The target is an MmcQ/YjbR family DNA-binding protein: MKKIINSVKSLVDITRFKKPPESLKRNLYAVAEGSFKGEFFVYINENDENMYFLSLPDNIIRKVPKKEFHSGVKENIIEFIEKIPGEIYEICIAQYNKSKTKEDLNRLK

The starting minibinder: MRRRFRSLGFKNRREMREVVYLYIALMFGNEDDEFFKKEREKAKRNPRLKRIFEEYERKLRRR

Predicted structure:
Amino acid sequence: MKKIINSVKSLVDITRFKKPPESLKRNLYAVAEGSFKGEFFVYINENDENMYFLSLPDNIIRKVPKKEFHSGVKENIIEFIEKIPGEIYEICIAQYNKSKTKEDLNRLK
Amino acid sequence: MRRRFRSLGFKNRREMREVVYLYIALMFGNEDDEFFKKEREKAKRNPRLKRIFEEYERKLRRR
């Protein structure tokens, strides 16, 4: 019985990501208030509960619950700046994927 | 009219946007990347961007 293997697969599946909606691709935001004030978010992807961003300038991954994100936008705590050009967006995705790969490898330990 | 970029210390929206693109270029691009070269030239023309670029170069030269 491979119970341990199934448990690891379950943990990986909990981070399963949905195809990003076109309305969110390449979106750049500024965070004007709160714990992330002064950071700039590039939307990358999401799952059922959370949105995932590359945060600049520190190049870290920020997990934000969808409710908090949408509330932040509604209250002008998070401000949409623009859709960034595709070439620039690909650079951001590449950095995000590097960080995600490290996280995935750590989970297998 | 509300101007969120001012609460973040930016002069206007264009400056904020240019700062963000400079961040992306400096952290992800290499010296031969066309995106990096373009943002580097823009930084020479704006005092705030120039300070950010110079600060980054000092960090690269630290041992």

None of these binders has been made or tested; the structures and binding effects are all predictions.

## Mutant 1: M16F

M16F in the binder is expected to lower affinity sharply. Met16, on helix 2, rests against target Phe40 and Ile81, and with phenylalanine there is no reliable pose. A rigid ring probably cannot fit where the flexible methionine does. The starting design remains the incumbent.

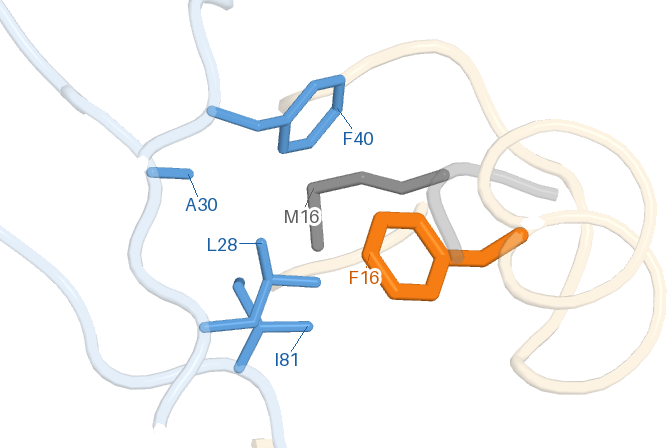
M16F by target Leu28, Ala30, Phe40 and Ile81, with the old side chain gray, the new one orange and target residues blue. Throughout, dashed lines are the polar contacts of just the one model drawn; the description keeps to bonds found in a majority of the models.

## Mutant 2: Y21F

Y21F versus the incumbent: predicted weaker. Binder Tyr21, on helix 2, hydrogen-bonds to target Glu82 and lies against Ile84, Pro85 and Ile88. Removing only the hydroxyl leaves the pose uncertain, which suggests that the hydrogen bond helps anchor the ring.

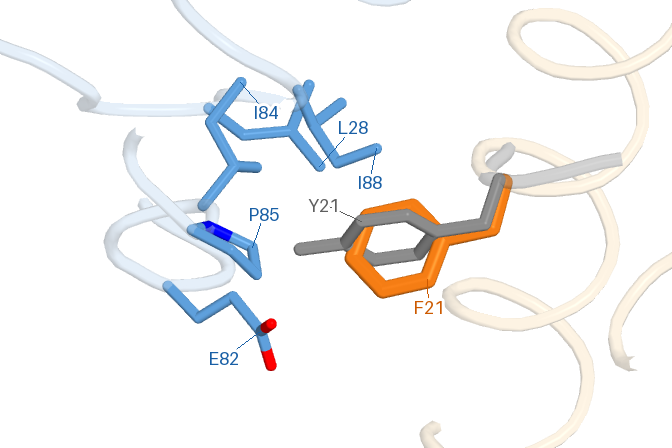
Y21F by target Glu82, Ile84, Pro85 and Ile88.

## Mutant 3: F10Q/F35L

With F10Q/F35L, the modelled binder holds the target far less firmly. Phe10, in a loop, covers target Phe40, while Phe35 on helix 3 meets target Ile88 and Ile91. The mutant cannot be placed reliably, and losing either ring from these hydrophobic surfaces could be responsible.

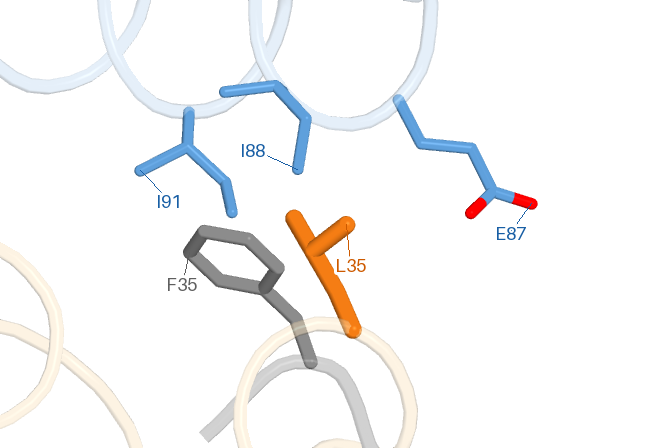
F35L, overlaid on the incumbent's pose, by target Glu87, Ile88 and Ile91.

## Mutant 4: R4V

Carrying R4V, the binder forms a much stronger predicted interaction than the incumbent. Arg4, on helix 1, hydrogen-bonds to the backbone of target Glu75 and Asn76. Valine gives up those bonds but still touches target Ala32 and Glu79, while binder Leu8 gains target Gly38 and binder Met16 gains target Ala30. A shorter side chain may let this region seat better. This becomes the incumbent.

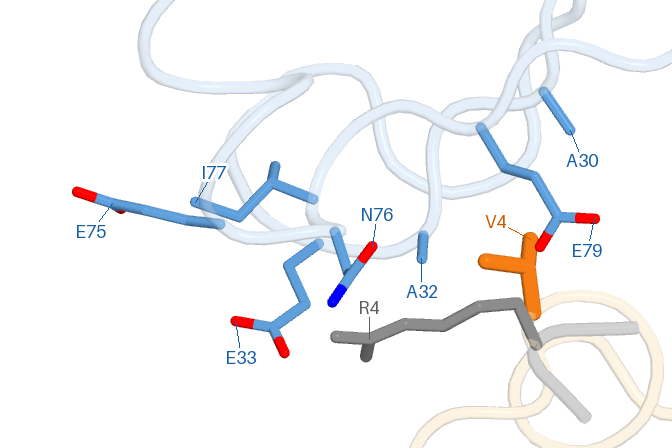
R4V by target Ala32, Glu75, Asn76 and Glu79.

## Mutant 5: R2E/Y23R

The R2E/Y23R mutant's computed affinity is far lower than the incumbent's. Loop residue 2 loses target Asn76. On helix 2, Tyr23 spans target Phe40, Leu56 and Pro57, whereas arginine keeps only Pro57. A charge likely suits that nonpolar patch poorly, though Glu2 may share the blame.

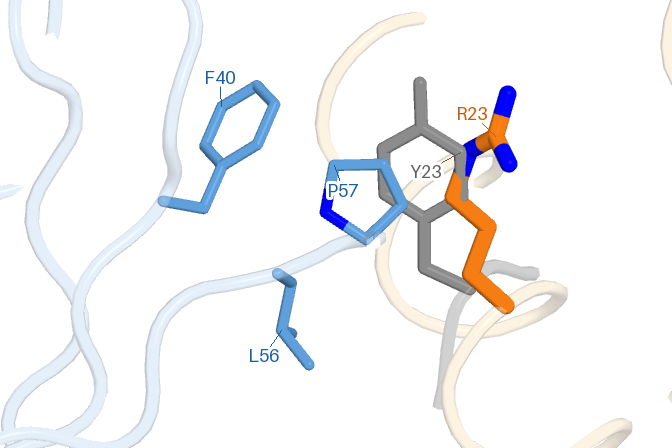
Y23R by target Phe40, Leu56 and Pro57.

## Mutant 6: Y21S/F35L

All told, Y21S/F35L is predicted to bind much more weakly. Neither new side chain keeps a stable contact, so the bond to target Glu82 and the aromatic packing around Ile88 disappear. Binder Arg13 also lets go of the target backbone at Phe80 and Ile81, suggesting that the disruption spreads along helix 2.

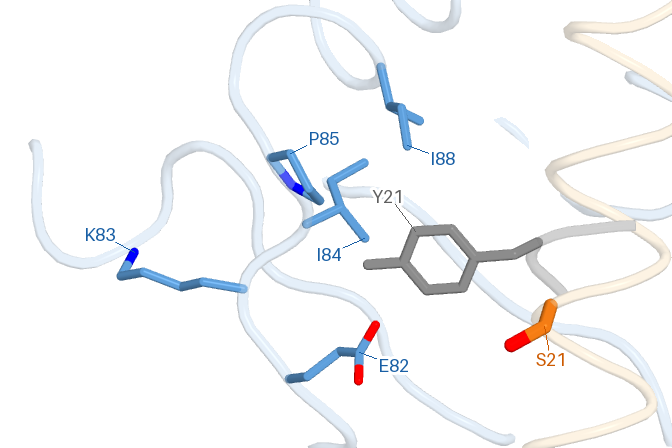
Y21S by target Glu82, Pro85 and Ile88.

## Mutant 7: L8A/Y21E

L8A/Y21E is expected to lower affinity greatly. On helix 1, alanine cannot reach target Lys37 and Gly38 as Leu8 does. Binder Glu21 still touches target Pro85 and Ile88 but loses the hydrogen bond to Glu82, which may repel it. The binder shifts, and new contacts, including its Phe28 with target Gln95, do not compensate.

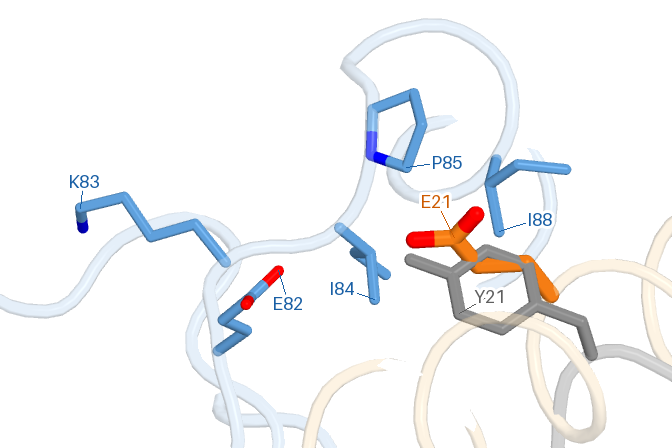
Y21E by target Glu82, Pro85 and Ile88.

## Mutant 8: L8F/I24V

L8F/I24V versus the incumbent: far weaker in the prediction, with no dependable pose. Binder Leu8 sits against target Lys37 and Gly38, and binder Ile24 nestles among target Leu56, Ile88, Ile91 and Cys92. Phenylalanine may crowd the first site, or valine may underfill the second.

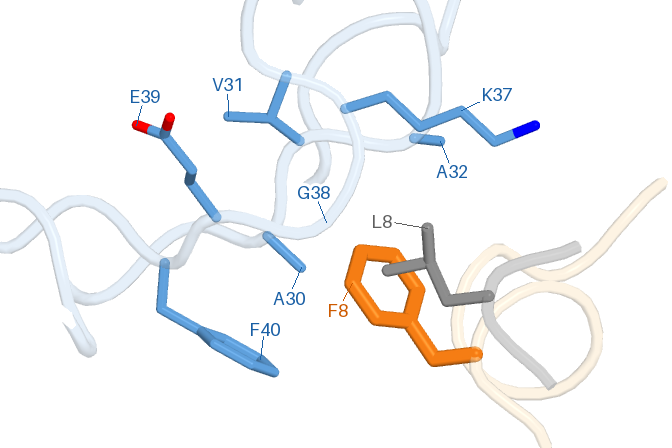
L8F by target Ala32, Lys37, Gly38 and Phe40.

## Mutant 9: R13Y

With R13Y, the binder is predicted to hold the target less firmly. Arg13, on helix 2, forms a salt bridge with target Glu79 and hydrogen-bonds to the backbone of Phe80 and Ile81. Tyrosine engages only Ile81. Binder Met16 and Tyr23 also lose target Ala30 and Leu56, respectively, so the ring may disturb how the helix sits.

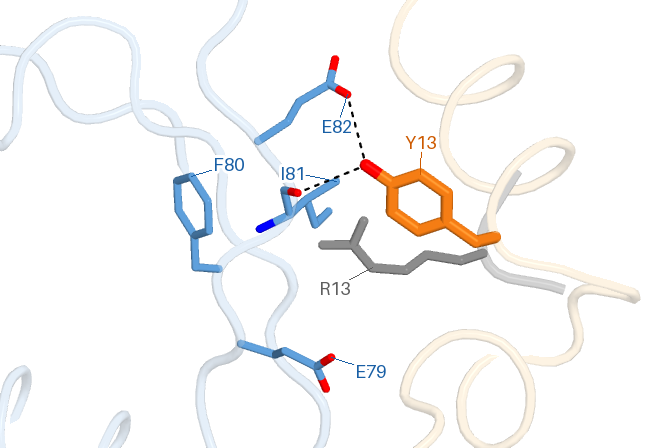
R13Y by target Glu79, Phe80 and Ile81.

## Mutant 10: S7R/M27L

Carrying S7R/M27L, the binder forms a weaker modelled interaction. On helix 1, Ser7 only grazes the target, while arginine adds a salt bridge to target Glu33 and a hydrogen bond to Asn76's backbone. On helix 2, however, Met27 reaches target Leu54, Leu56, Asn59, Ile91, Cys92 and Gln95, and branched leucine touches only Pro57. The lost packing plausibly outweighs the polar gains.

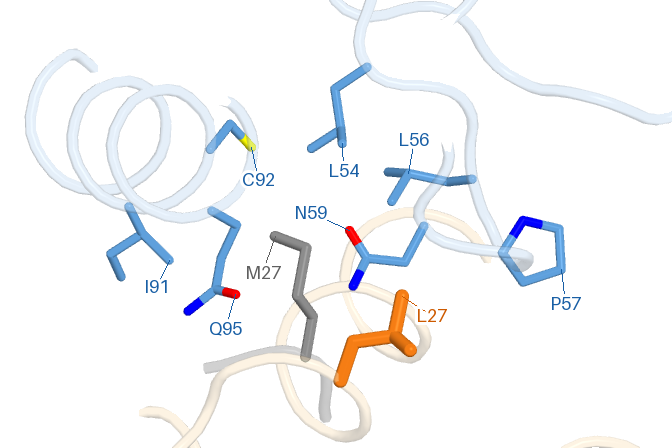
M27L by target Leu54, Pro57, Ile91 and Cys92.

## Mutant 11: V20A/F28Q

The V20A/F28Q mutant's predicted affinity is higher than the incumbent's. Both helix 2 positions keep their partners: target Leu28 and Phe40 for Ala20, and target Ile91 for Gln28. Binder Val19 newly reaches target Phe40, perhaps because less bulk lets the helix settle closer. Neither change can be credited alone, and both join R4V in the new incumbent.

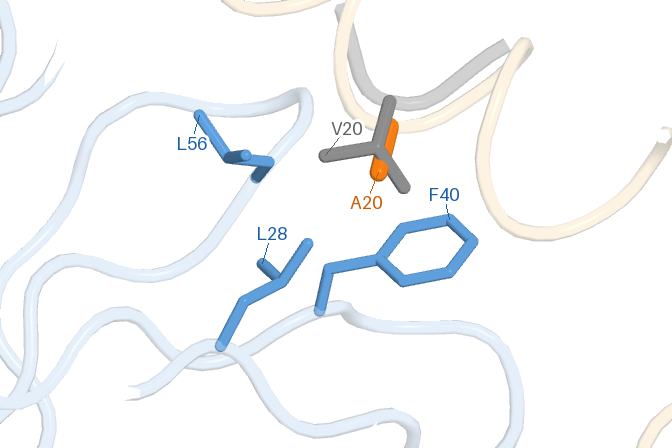
V20A by target Leu28, Phe40 and Leu56.

## Mutant 12: Y23H

All told, Y23H is expected to bind about the same. Histidine covers target Phe40, Leu56 and Pro57 as tyrosine does, so a smaller flat ring seems sufficient. The incumbent keeps Tyr23.

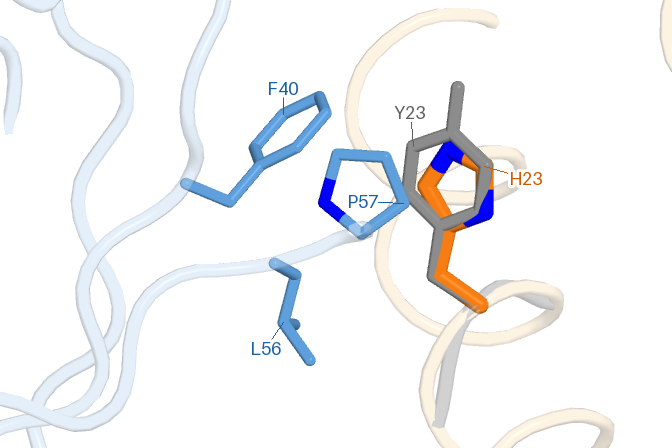
Y23H by target Phe40, Leu56 and Pro57.

## Mutant 13: V19Y/F35L

V19Y/F35L is expected to cut affinity substantially. Position 19 stays on target Phe40, but position 35 trades target Ile91 for Glu87. Binder Phe36 picks up target Ile88 and Ile91, while binder Ile24 and Met27 both lose Ile91. This rearranged hydrophobic cluster may be the cause, though the bulk of Tyr19 could also matter.

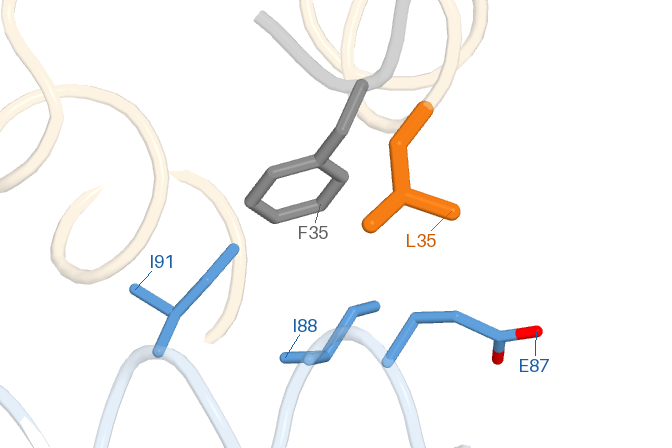
F35L by target Glu87, Ile88 and Ile91.

## Mutant 14: Y21K/M27N

Y21K/M27N versus the incumbent: computed to be weaker. Despite its charge, binder Lys21 does not pair with target Glu82 and merely brushes Ile88. Binder Asn27 hydrogen-bonds to target Asn59 and the Pro57 backbone, but abandons methionine's nonpolar contacts. The new bonds apparently cannot repay the combined losses.

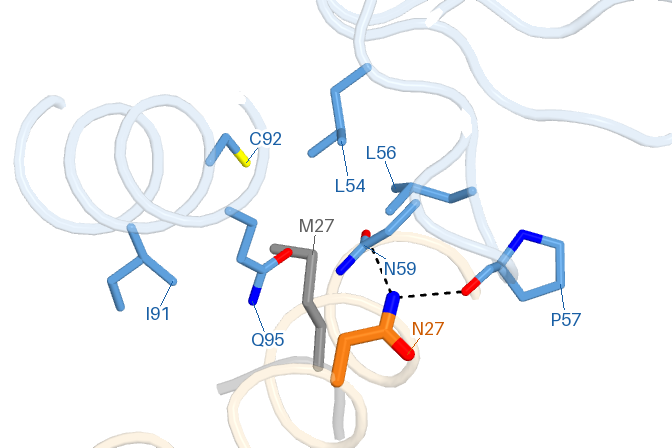
M27N by target Leu54, Pro57, Asn59 and Ile91.

## Mutant 15: V4S

With V4S, the modelled binder holds the target about as firmly. Serine loses valine's contact with target Ala32 but hydrogen-bonds to Glu79 through both side chain and backbone. Small size may matter more than hydrophobicity here. The incumbent keeps Val4.

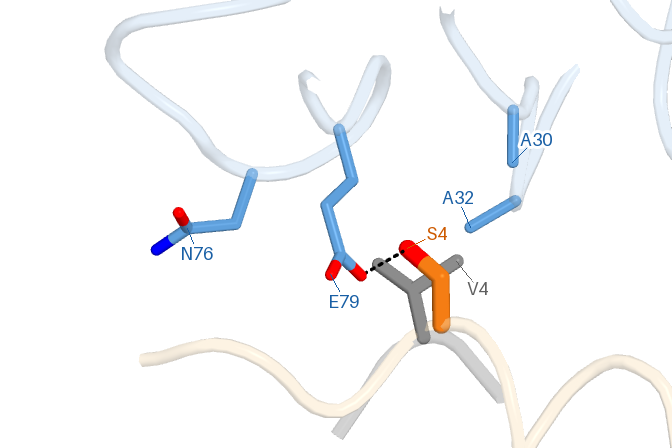
V4S by target Ala32 and Glu79.

## Mutant 16: R17E/Q28H

Carrying R17E/Q28H, the binder forms a far weaker predicted interaction, with no trustworthy pose. Arg17, on helix 2, lies against target Ile81 and forms a salt bridge with Glu82, so reversing its charge likely brings repulsion. Any effect of replacing binder Gln28, beside target Ile91, cannot be separated out.

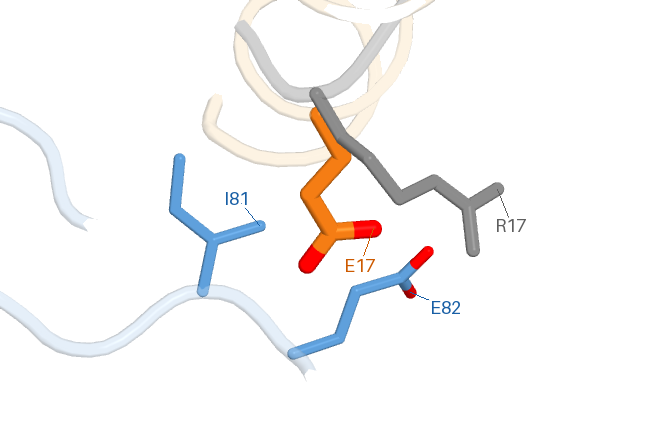
R17E, overlaid on the incumbent's pose, by target Ile81 and Glu82.

## Mutant 17: R2V/R13G

The R2V/R13G mutant's computed affinity is about the same as the incumbent's. Position 2 loses its salt bridge to target Glu33 and only skims Asn76, while Gly13 gives up target Glu79, Phe80 and Ile81. The contacts do not explain why this costs so little. Neither change is kept.

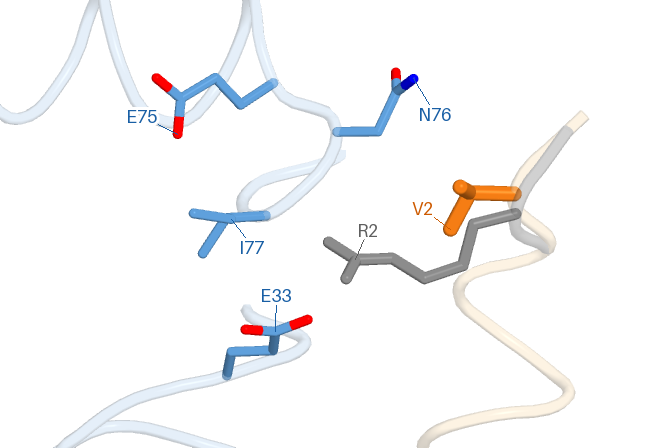
R2V by target Glu33 and Asn76.

## Mutant 18: R2K

All told, R2K is predicted to bind much as the incumbent does. The salt bridge to target Glu33 gives way to a hydrogen bond from the binder's backbone to target Asn76, suggesting that the bridge is dispensable. Arg2 stays.

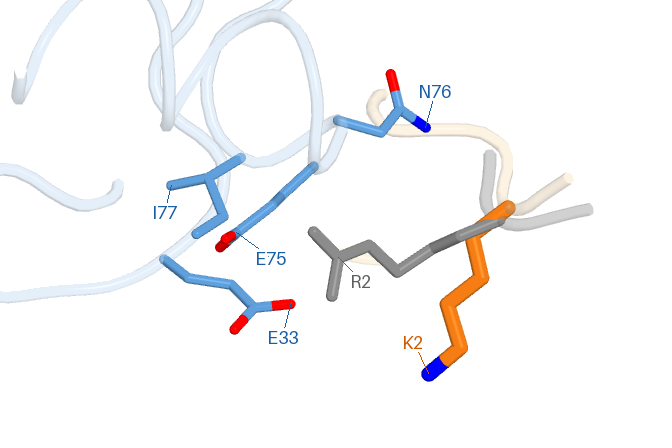
R2K by target Glu33 and Asn76.

## Mutant 19: Y23F/F35W

Y23F/F35W is expected to lower affinity steeply. Binder Phe23 retains tyrosine's contacts, but Trp35 keeps only target Ile88, and binder Ile24 also loses target Ile91. The larger ring may disrupt that cluster, although neither change is isolated. A new salt bridge from binder Lys59 to target Asp58 does not rescue the mutant.

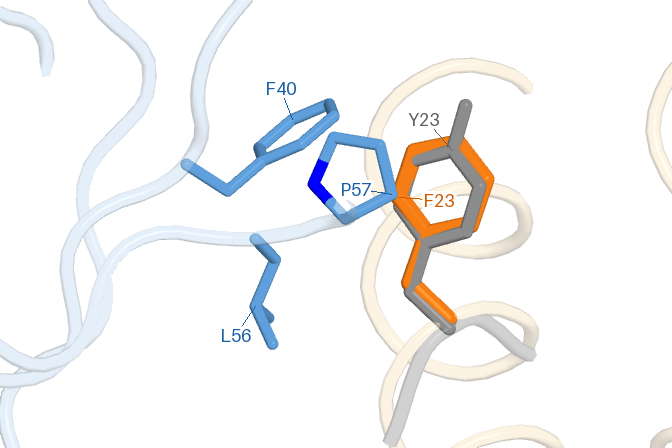
Y23F by target Phe40, Leu56 and Pro57.

## What the predictions favor

The best design carries R4V/V20A/F28Q and is predicted to bind far more strongly than the start: MRRVFRSLGFKNRREMREVAYLYIALMQGNEDDEFFKKEREKAKRNPRLKRIFEEYERKLRRR

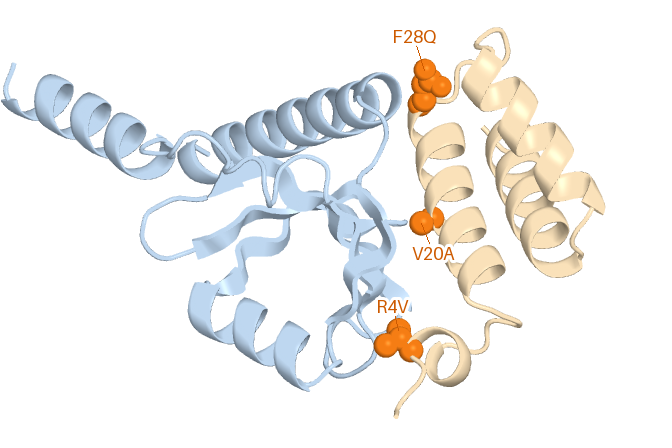
The final complex, with the target pale blue, the binder pale orange and the changed side chains as orange spheres.

The predictions favor a binder whose helix 2 covers the target's hydrophobic surface from Phe40 and Ile81 to Ile88 and Ile91. Single changes support flexible methionine at binder position 16, tyrosine at 21 to hydrogen-bond with target Glu82, a ring such as tyrosine or histidine at 23, and compact valine or serine at 4.

Paired changes, which are less conclusive, favor keeping binder Leu8, Phe10, Ile24, Met27 and Phe35 for packing and Arg17 opposite target Glu82, and combining Ala20 with Gln28. The salt bridges from binder positions 2 and 13 appear optional.

The predictions disfavor arginine at binder position 4, aromatic bulk at 13 or 16, and probably acidic residues near target Glu82. Every mutant replacing binder Tyr21, Met27 or Phe35 fares worse, even when it gains polar contacts, so an added hydrogen bond or salt bridge is not expected to make up for lost packing here.